User: A histidine on one of the target's helices stands out at this site, offering a ring for both packing and hydrogen bonding. The target is a UspA-like universal stress protein from Halobacteria, and the binder is a nanobody.

Target: MYQRILLPTDGSESAHAALDHALDIARQYDAELHVLHVVSAAYAEGGPGHATAVEALEEHGEETFERIRERTEALDVETACEQRHGEPHAVIVEYADDADCDLTVMGTHGRTGLQRYLLGSVTEKVVRTSDVPVLTVRHGGSGE

Starting nanobody: EVQLVESGGGLVQAGGSLRLSCVASGITYESLNEAWYRQPPGNERDWVATILDDFIIYADSVKGRFTVSRDNAKNTLYLQMNSLEPEDTATYYCWDEDESIWGQGTLVTVSS

The two are predicted to dock like this:
């Protein structure tokens, strides 16, 4: 039984597929959805060019939160949105502990066909280090 | 060891087009977050665009003129630059967020 579900997001298509699954689970269990956007600490160094990129990424995160809130309000899912800065995989694992999340739902990206799917580096590190179940969601490439 | 190598820079007339490439080697993961930056002569480095998996965020100064794409099979990030202006003259760098590393840069000179 899940009570608090963590959804890390960067607003990408992979994150959209993960959102759909997280919402389905949250509705079935009457769980809270915690939406986390992490701005990588790598952007904190490097002077004015990085500062402009950080601002753009923060704005993108806020736009993503607005879109998610519209959906969660329509579906009556209790939702918390938070933006943090730091090493993405570490922040995700730390947030899950801080907020007592009991499931993390993440997107992935990869290839179809004869090659193995490759997880993004953040997702792989979270899977390796998480103390809670991690559900990885493939967005299906194109044309789902 | 991860390395990024930019290429495709050169001299181009105002209004022209140029495509830059950034080839990554030594990567064992498919990177989700990569970026293009540029450093105009005598100025600080400016952010140009960031690719987040399949979504791209552009600086306002290049929107509509520059397009980022990625070929994951070749570990190559592209920057297509159209409608170039003299103000676009800079050394262009690719940057990988996961490894926090820079390429060595490729010079683009736009003449009037």
């Amino acid at each position: 039984m899940y009570q608090r579900i963590l959804l890390p997001t960067d607003g990408s298509e992979s994150a959209h597929a993960a959102l759909d699954h997280a919402l389905d689970i949250a509705r079935q269990y009457d769980a809270e959805l915690h939406v986390l956007h992490v701005v990588s600490a790598a952007y904190a160094e490097g002077g004015p060019g990085h500062a402009t990129a950080v601002e753009a990424l923060e704005e993108h995160g806020e736009e993503t939160f607005e879109r998610i809130r519209e959906r969660t309000e329509a579906l009556d899912v209790e939702t918390a949105c938070e933006q943090r800065h730091g090493e993405p995989h570490a922040v995700i694992v730390e947030y899950a502990d801080d907020a007592d999340c009991d499931l993390t739902v993440m997107g992935t990206h990869g290839r179809t066909g004869l090659q193995r799917y490759l997880l993004g580096s953040v997702t792989e590190k979270v899977v390796r280090t998480s103390d809670v179940p991690v559900l990885t969601v493939r967005h299906g490439g194109s044309g789902e | 060891e991860v390395q990024l190598v930019e290429s495709g820079g050169g001299l181009v007339q105002a209004g022209g087009s140029l495509r830059l490439s950034c080839v990554a080697s030594g990567i064992t993961y498919e990177s989700l977050n990569e970026a293009w930056y540029r450093q105009p002569p005598g100025n600080e480095r400016d952010w140009v665009a960031t690719i987040l998996d399949d979504f791209i965020i552009y600086a306002d100064s290049v929107k509509g003129r520059f397009t980022v794409s990625r070929d994951n099979a070749k570990n190559t990030l592209y920057l297509q630059m159209n409608s170039l202006e003299p103000e676009d003259t800079a050394t262009y760098y690719c940057w990988d967020e996961d490894e926090s590393i820079w390429g060595q840069g490729t010079l683009v000179t736009v003449s009037s």

How does the binder meet that histidine?

Reply: With sequential numbering along each chain, it is the target's His50, contacted by the binder's Tyr37, Trp95 and Trp102. All structures and binding effects here, however plausible, are predicted rather than measured. Each variant is compared with the baseline, the best design so far.

User: In CDR2, the binder's Asp53 touches the target's Ser12 and His109 and hydrogen-bonds to Ser14, while Asp54 bonds to the target's Glu13 backbone. Briefly: phenylalanine in place of Asp53, glutamate in place of Asp54, and binding?

Reply: They impair predicted binding. Phe53 lies against the target's Asp10 and His109, and Glu54 against Ser12 and Glu13. Both hydrogen bonds vanish, which probably outweighs the new packing.

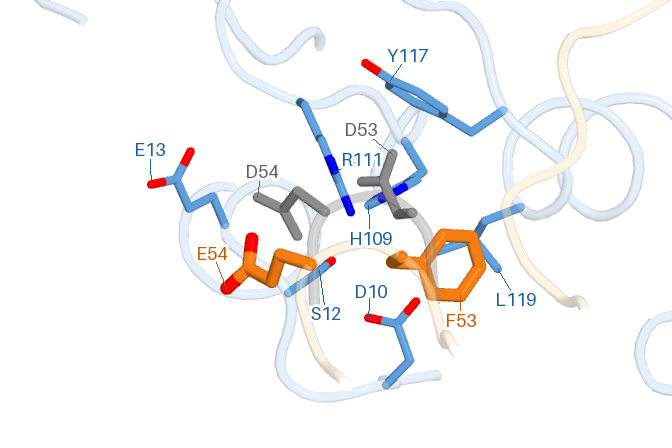
Phenylalanine in place of Asp53 and glutamate in place of Asp54 near the target's Asp10, Glu13 and His109, with old side chains gray, new ones orange and target residues blue. Each close-up shows one of several predicted models, with close polar atoms joined by dashes; only those that persist from model to model count as bonds in the text.

User: The binder's Thr50 only grazes the target's Tyr43. With tyrosine in place of Thr50 and glutamate in place of the Ser14-bonded Asp53, does binding go down?

Reply: Yes, predicted binding falls sharply. Tyr50 bonds to the target's Tyr43, and Glu53 to Ser12 and Ser14, but the binder shifts and its Tyr37 loses the His50 hydrogen bond. The added bulk may displace it.

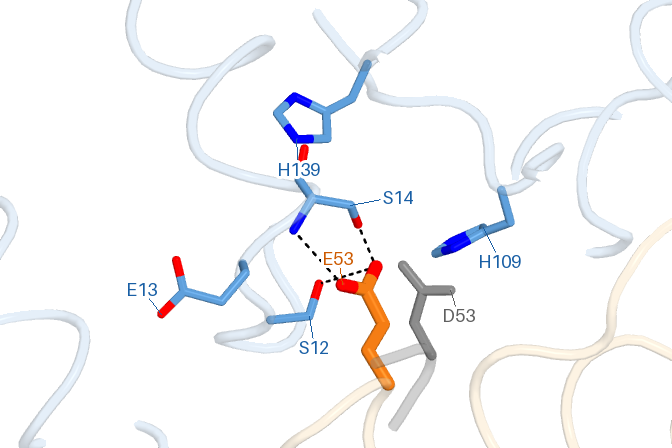
Glutamate in place of Asp53, near the target's Ser12 and Ser14.

User: The binder's Trp95, in CDR3, rests on the target's Ala42, Tyr43 and His50. Could isoleucine in place of Trp95, with lysine in place of Asp54 beside the target's Glu13, give a tighter hold?

Reply: No, the modelled hold is looser. Ile95 makes no steady contact, and Lys54 hardly reaches Glu13 despite their opposite charges. The binder moves and again loses Tyr37's hydrogen bond, perhaps for want of the broad tryptophan ring.

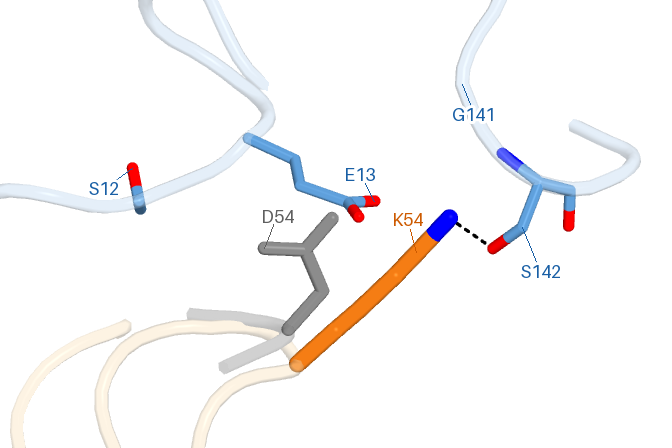
Lysine in place of Asp54, near the target's Ser12 and Glu13.

User: Arginine in place of the lightly engaged Thr50, tyrosine in place of the backbone-bonded Asp54: the effect on binding?

Reply: They greatly impair it in the prediction. No reliable binding arrangement emerges, so contacts cannot explain why.

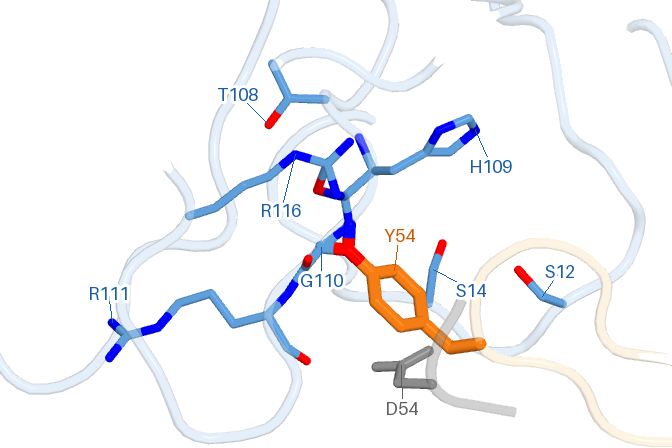
Tyrosine in place of Asp54, with the target's Ser12, His109 and Arg111.

User: The binder's Ser100 just brushes the target's Ala42. Does binding drop with arginine in place of Ser100 and glutamine in place of Trp95, His50's neighbor?

Reply: Yes, a steep drop is predicted. Arg100 forms a salt bridge with the target's Glu87, but Gln95 scarcely touches Ala42, and the binder's Tyr37 loses its bond to His50. The salt bridge apparently cannot make up for that.

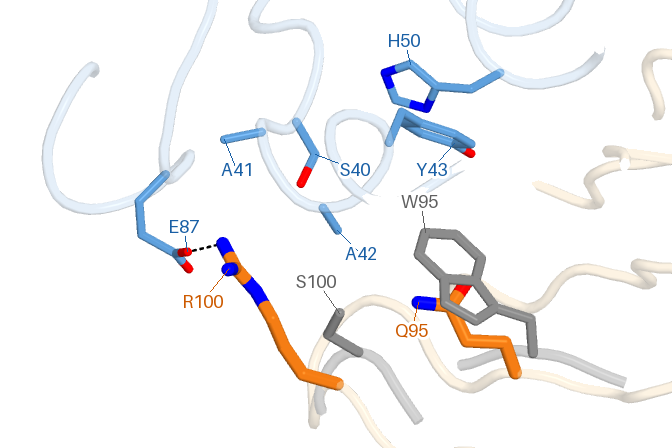
Glutamine in place of Trp95 and arginine in place of Ser100, with the target's Ala42, His50 and Glu87.

User: In CDR1, the binder's Tyr29 touches the target's Ser121 and hydrogen-bonds to Glu124. Could histidine in place of Tyr29, with methionine in place of Thr50 near the target's Tyr43, tighten the hold?

Reply: No, the computed hold stays similar. His29 only skims Ser121, while Met50 settles against the target's Ala53 and Leu57. Loss and gain may cancel.

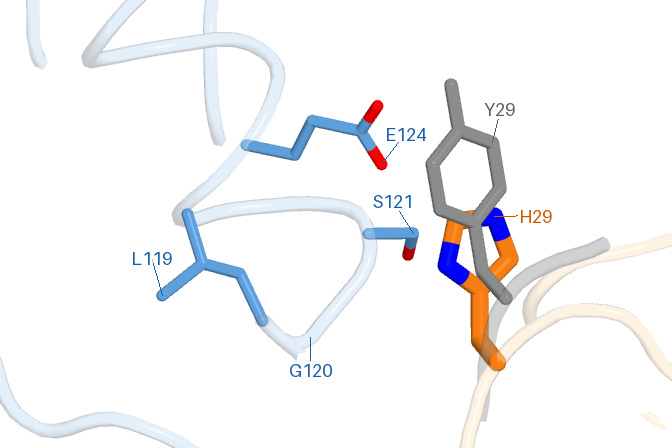
Histidine in place of Tyr29, near the target's Ser121 and Glu124.

User: The binder's Glu30 forms a salt bridge with the target's Arg111, and Asp98 bonds to the target's Ser121. What do glutamine in place of Glu30 and leucine in place of Asp98 do to binding?

Reply: They have little predicted effect. Gln30 bonds to the target's Gln115 instead, and Leu98 barely meets Ser121. Neither original interaction seems essential.

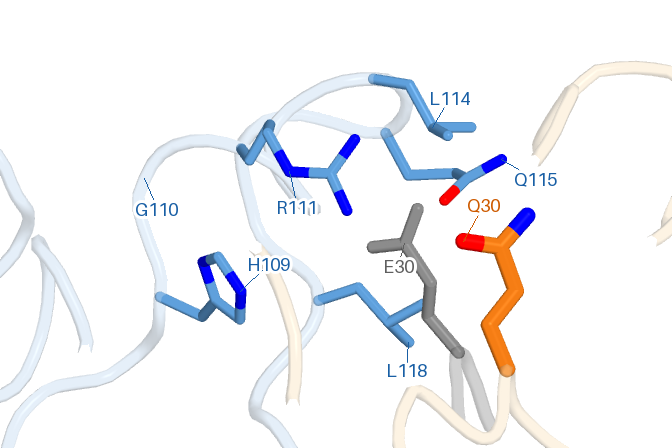
Glutamine in place of Glu30, near the target's Arg111 and Gln115.

User: Does binding weaken with methionine in place of Tyr29 and leucine in place of Asp54, which bond to the target's Glu124 and Glu13 respectively?

Reply: Yes, it is expected to weaken. Met29 has no lasting contact, and Leu54 touches Glu13 without bonding. Since losing Tyr29 was tolerated earlier, Asp54 may be the costlier loss.

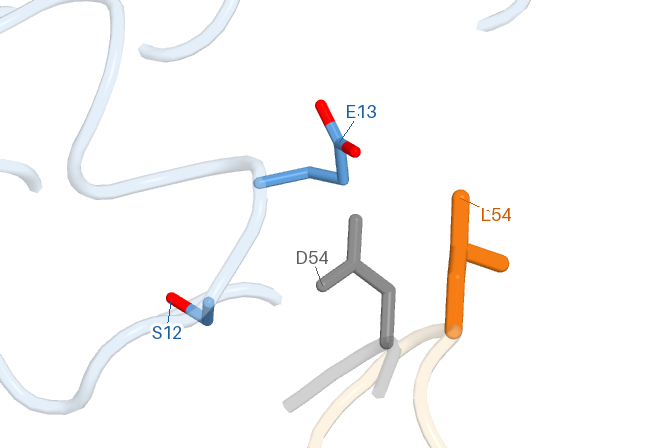
Leucine in place of Asp54, beside the target's Ser12 and Glu13.

User: The binder's Ile57 leans on the target's His60. Could serine in place of Ile57, with arginine in place of Ser14's partner Asp53, give a firmer grip?

Reply: No, the predicted grip loosens. Arg53 touches the target's Ser12 without bonding to Ser14, and Ser57 only grazes Ala56. The binder shifts, parting its Trp95 from His50. Arginine may be too long here, or serine too small.

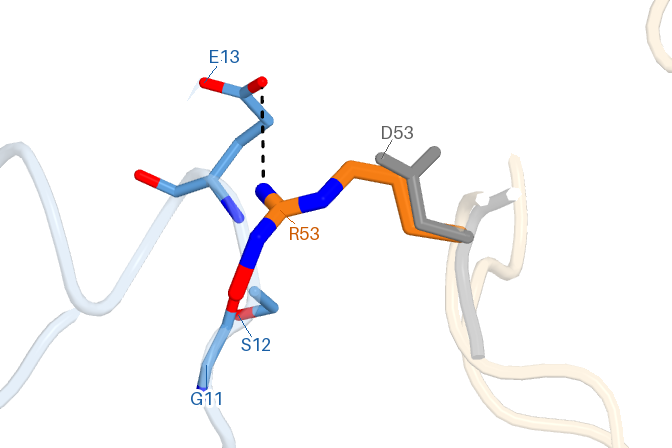
Arginine in place of Asp53 near the target's Gly11 and Ser12, with the old binder overlaid on the new pose.

User: For the pair bonded to the target's Ser14 and Glu13: threonine in place of Asp53, glutamate in place of Asp54, and binding?

Reply: They impair modelled binding. Glu54 keeps the Glu13 backbone bond, while Thr53 bonds to the target's Asp10 instead of Ser14. Losing Ser14 may be the cost.

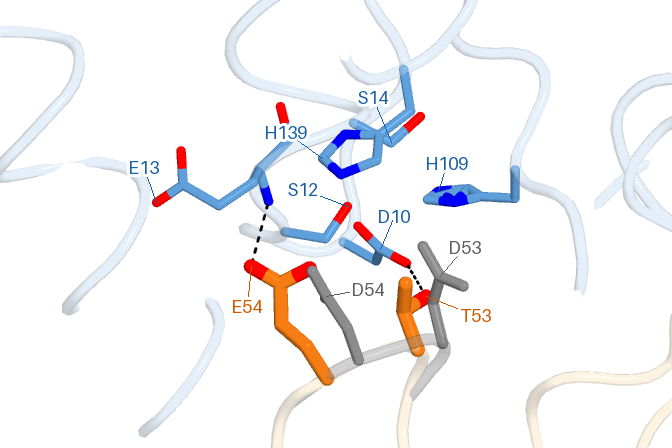
Threonine in place of Asp53 and glutamate in place of Asp54, near the target's Asp10, Glu13 and Ser14.

User: The binder's Leu52 sits against the target's Leu57. With valine in place of Leu52 and serine in place of the Ser14-bonded Asp53, does binding go down?

Reply: No, predicted binding goes up instead, and this variant becomes the baseline. Val52 touches the target's Asp10, and Ser53 keeps the Ser14 bond. The binder's Asp54 and Phe55 gain contact with Ser12, and Asp54's charge no longer crowds Glu13. Together, the smaller side chains probably let CDR2 settle closer.

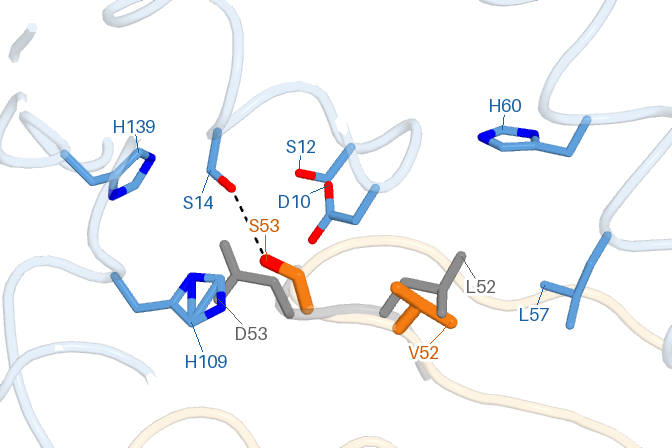
Valine in place of Leu52 and serine in place of Asp53, near the target's Asp10, Ser14 and Leu57.

User: Now the binder's Asp54 bonds to the backbone of the target's Glu13 and Ser14, and Ser100 to the target's Glu45. Could leucine in place of Asp54 and tyrosine in place of Ser100 tighten the hold?

Reply: No, the computed hold is far looser. Leu54 loses steady contact, Tyr100 reaches the target's Ser40, Gly86 and Glu87, and the binder moves, pulling its Tyr37 off His50. Leucine cannot accept backbone hydrogen bonds, which likely contributes.

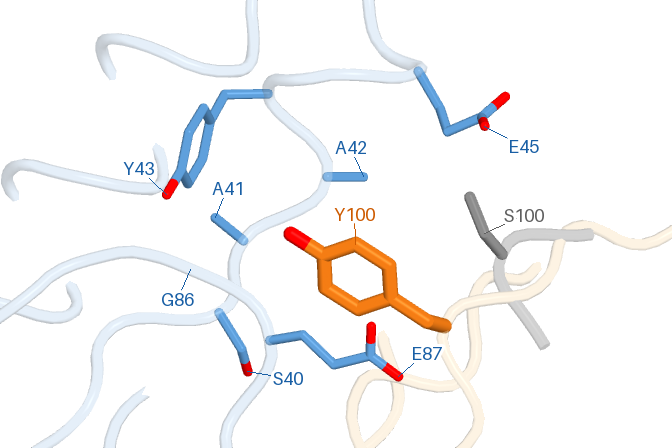
Tyrosine in place of Ser100, near the target's Ser40, Glu45 and Glu87.

User: In this baseline, Ile57 covers the target's Ala56, Leu57 and His60, and Asp98 hardly touches the target's Ser121. Leucine in place of Ile57, glutamate in place of Asp98: the effect on binding?

Reply: They improve predicted binding, so both join the baseline. The binder's Leu57 covers the same patch, and Glu98 hydrogen-bonds to Ser121. Glutamate's longer reach may help, as may leucine's shape.

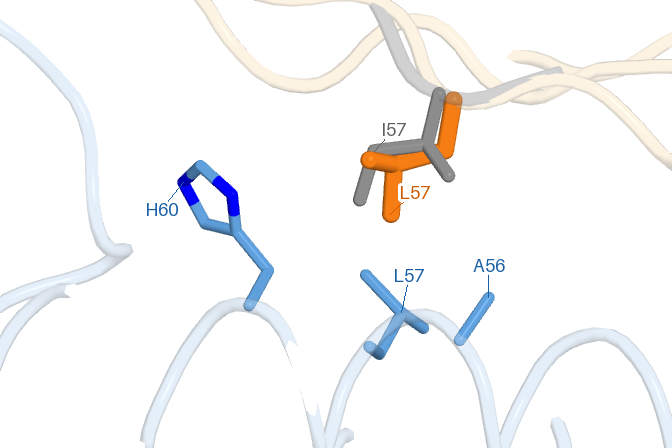
Leucine in place of Ile57, against the target's Ala56, Leu57 and His60.

User: The binder's Glu97 bonds to the target's Ser40 and touches Tyr43. Does binding fall with alanine in place of Glu97 and asparagine in place of the Glu45-bonded Ser100?

Reply: No, it stays level in the prediction, and the baseline stands. Ala97 touches the target's Tyr43, and Asn100 its Ala42. Both hydrogen bonds go, but new ones from the binder's Asn33 and Thr50 to Tyr43 may compensate.

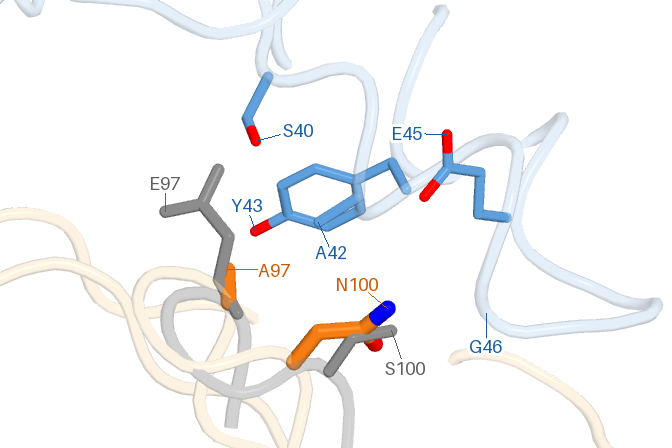
Alanine in place of Glu97 and asparagine in place of Ser100, near the target's Ser40, Tyr43 and Glu45.

User: The binder's Phe55 lies across the target's Gly11, Ser12 and His60. Could asparagine in place of Phe55, with tyrosine in place of Arg111's partner Glu30, strengthen the hold?

Reply: No, a looser hold is predicted. Tyr30 touches Arg111 without a salt bridge. Asn55 bonds to Gly11's backbone and still touches His60, but the binder's Asp54 loses its Ser14 bond. The phenylalanine ring may help position CDR2.

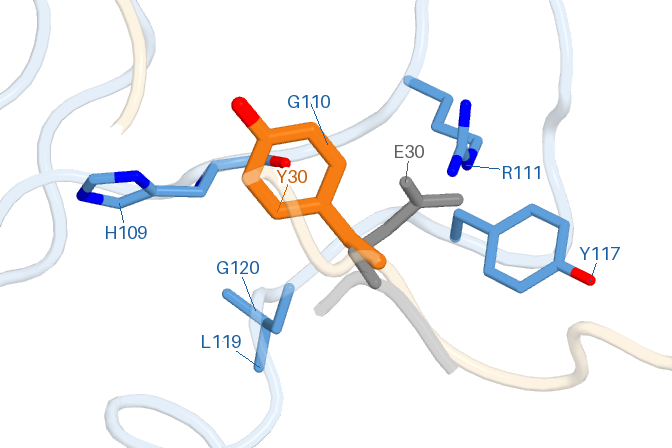
Tyrosine in place of Glu30, near the target's His109 and Arg111.

User: Which design comes out best overall?

Reply: The one with valine in place of Leu52, serine in place of Asp53, leucine in place of Ile57 and glutamate in place of Asp98. It is predicted to bind far better than the start, with a confidently modelled interface.

Final nanobody: EVQLVESGGGLVQAGGSLRLSCVASGITYESLNEAWYRQPPGNERDWVATIVSDFILYADSVKGRFTVSRDNAKNTLYLQMNSLEPEDTATYYCWDEEESIWGQGTLVTVSS

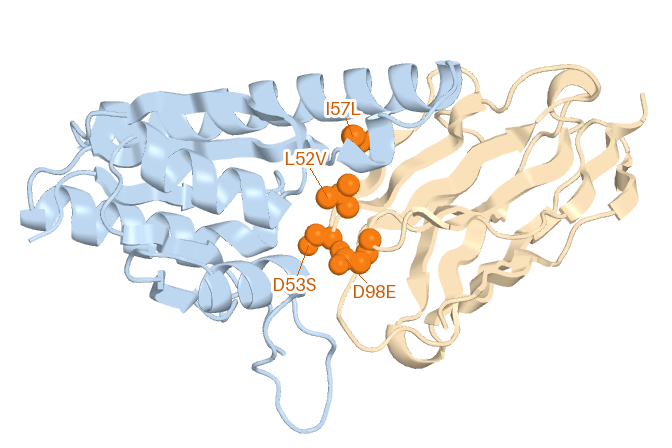
The whole final complex, with the target pale blue, the binder pale orange and side chains that differ from the start as orange spheres.

User: What does this target want from a binder?

Reply: Replacements came in pairs, so individual roles are inferences. The predictions favor aromatic rings around the target's His50, notably the binder's Trp95 and hydrogen-bonding Tyr37. Against the target's Asp10 to Ser14, they favor compact Val52 and Ser53, Asp54 for backbone bonds, and Phe55 for packing. Leucine at binder position 57 suits the helix bearing His60, and glutamate at 98 reaches the target's Ser121. The binder's Tyr29, Glu30 and Glu97 appear more negotiable.

They disfavor replacing the binder's Asp54 or Trp95, bulky residues at 53, and tyrosine or arginine at 50 or 100. Above all, they argue against new contacts that cost Tyr37 its hydrogen bond to the target's His50.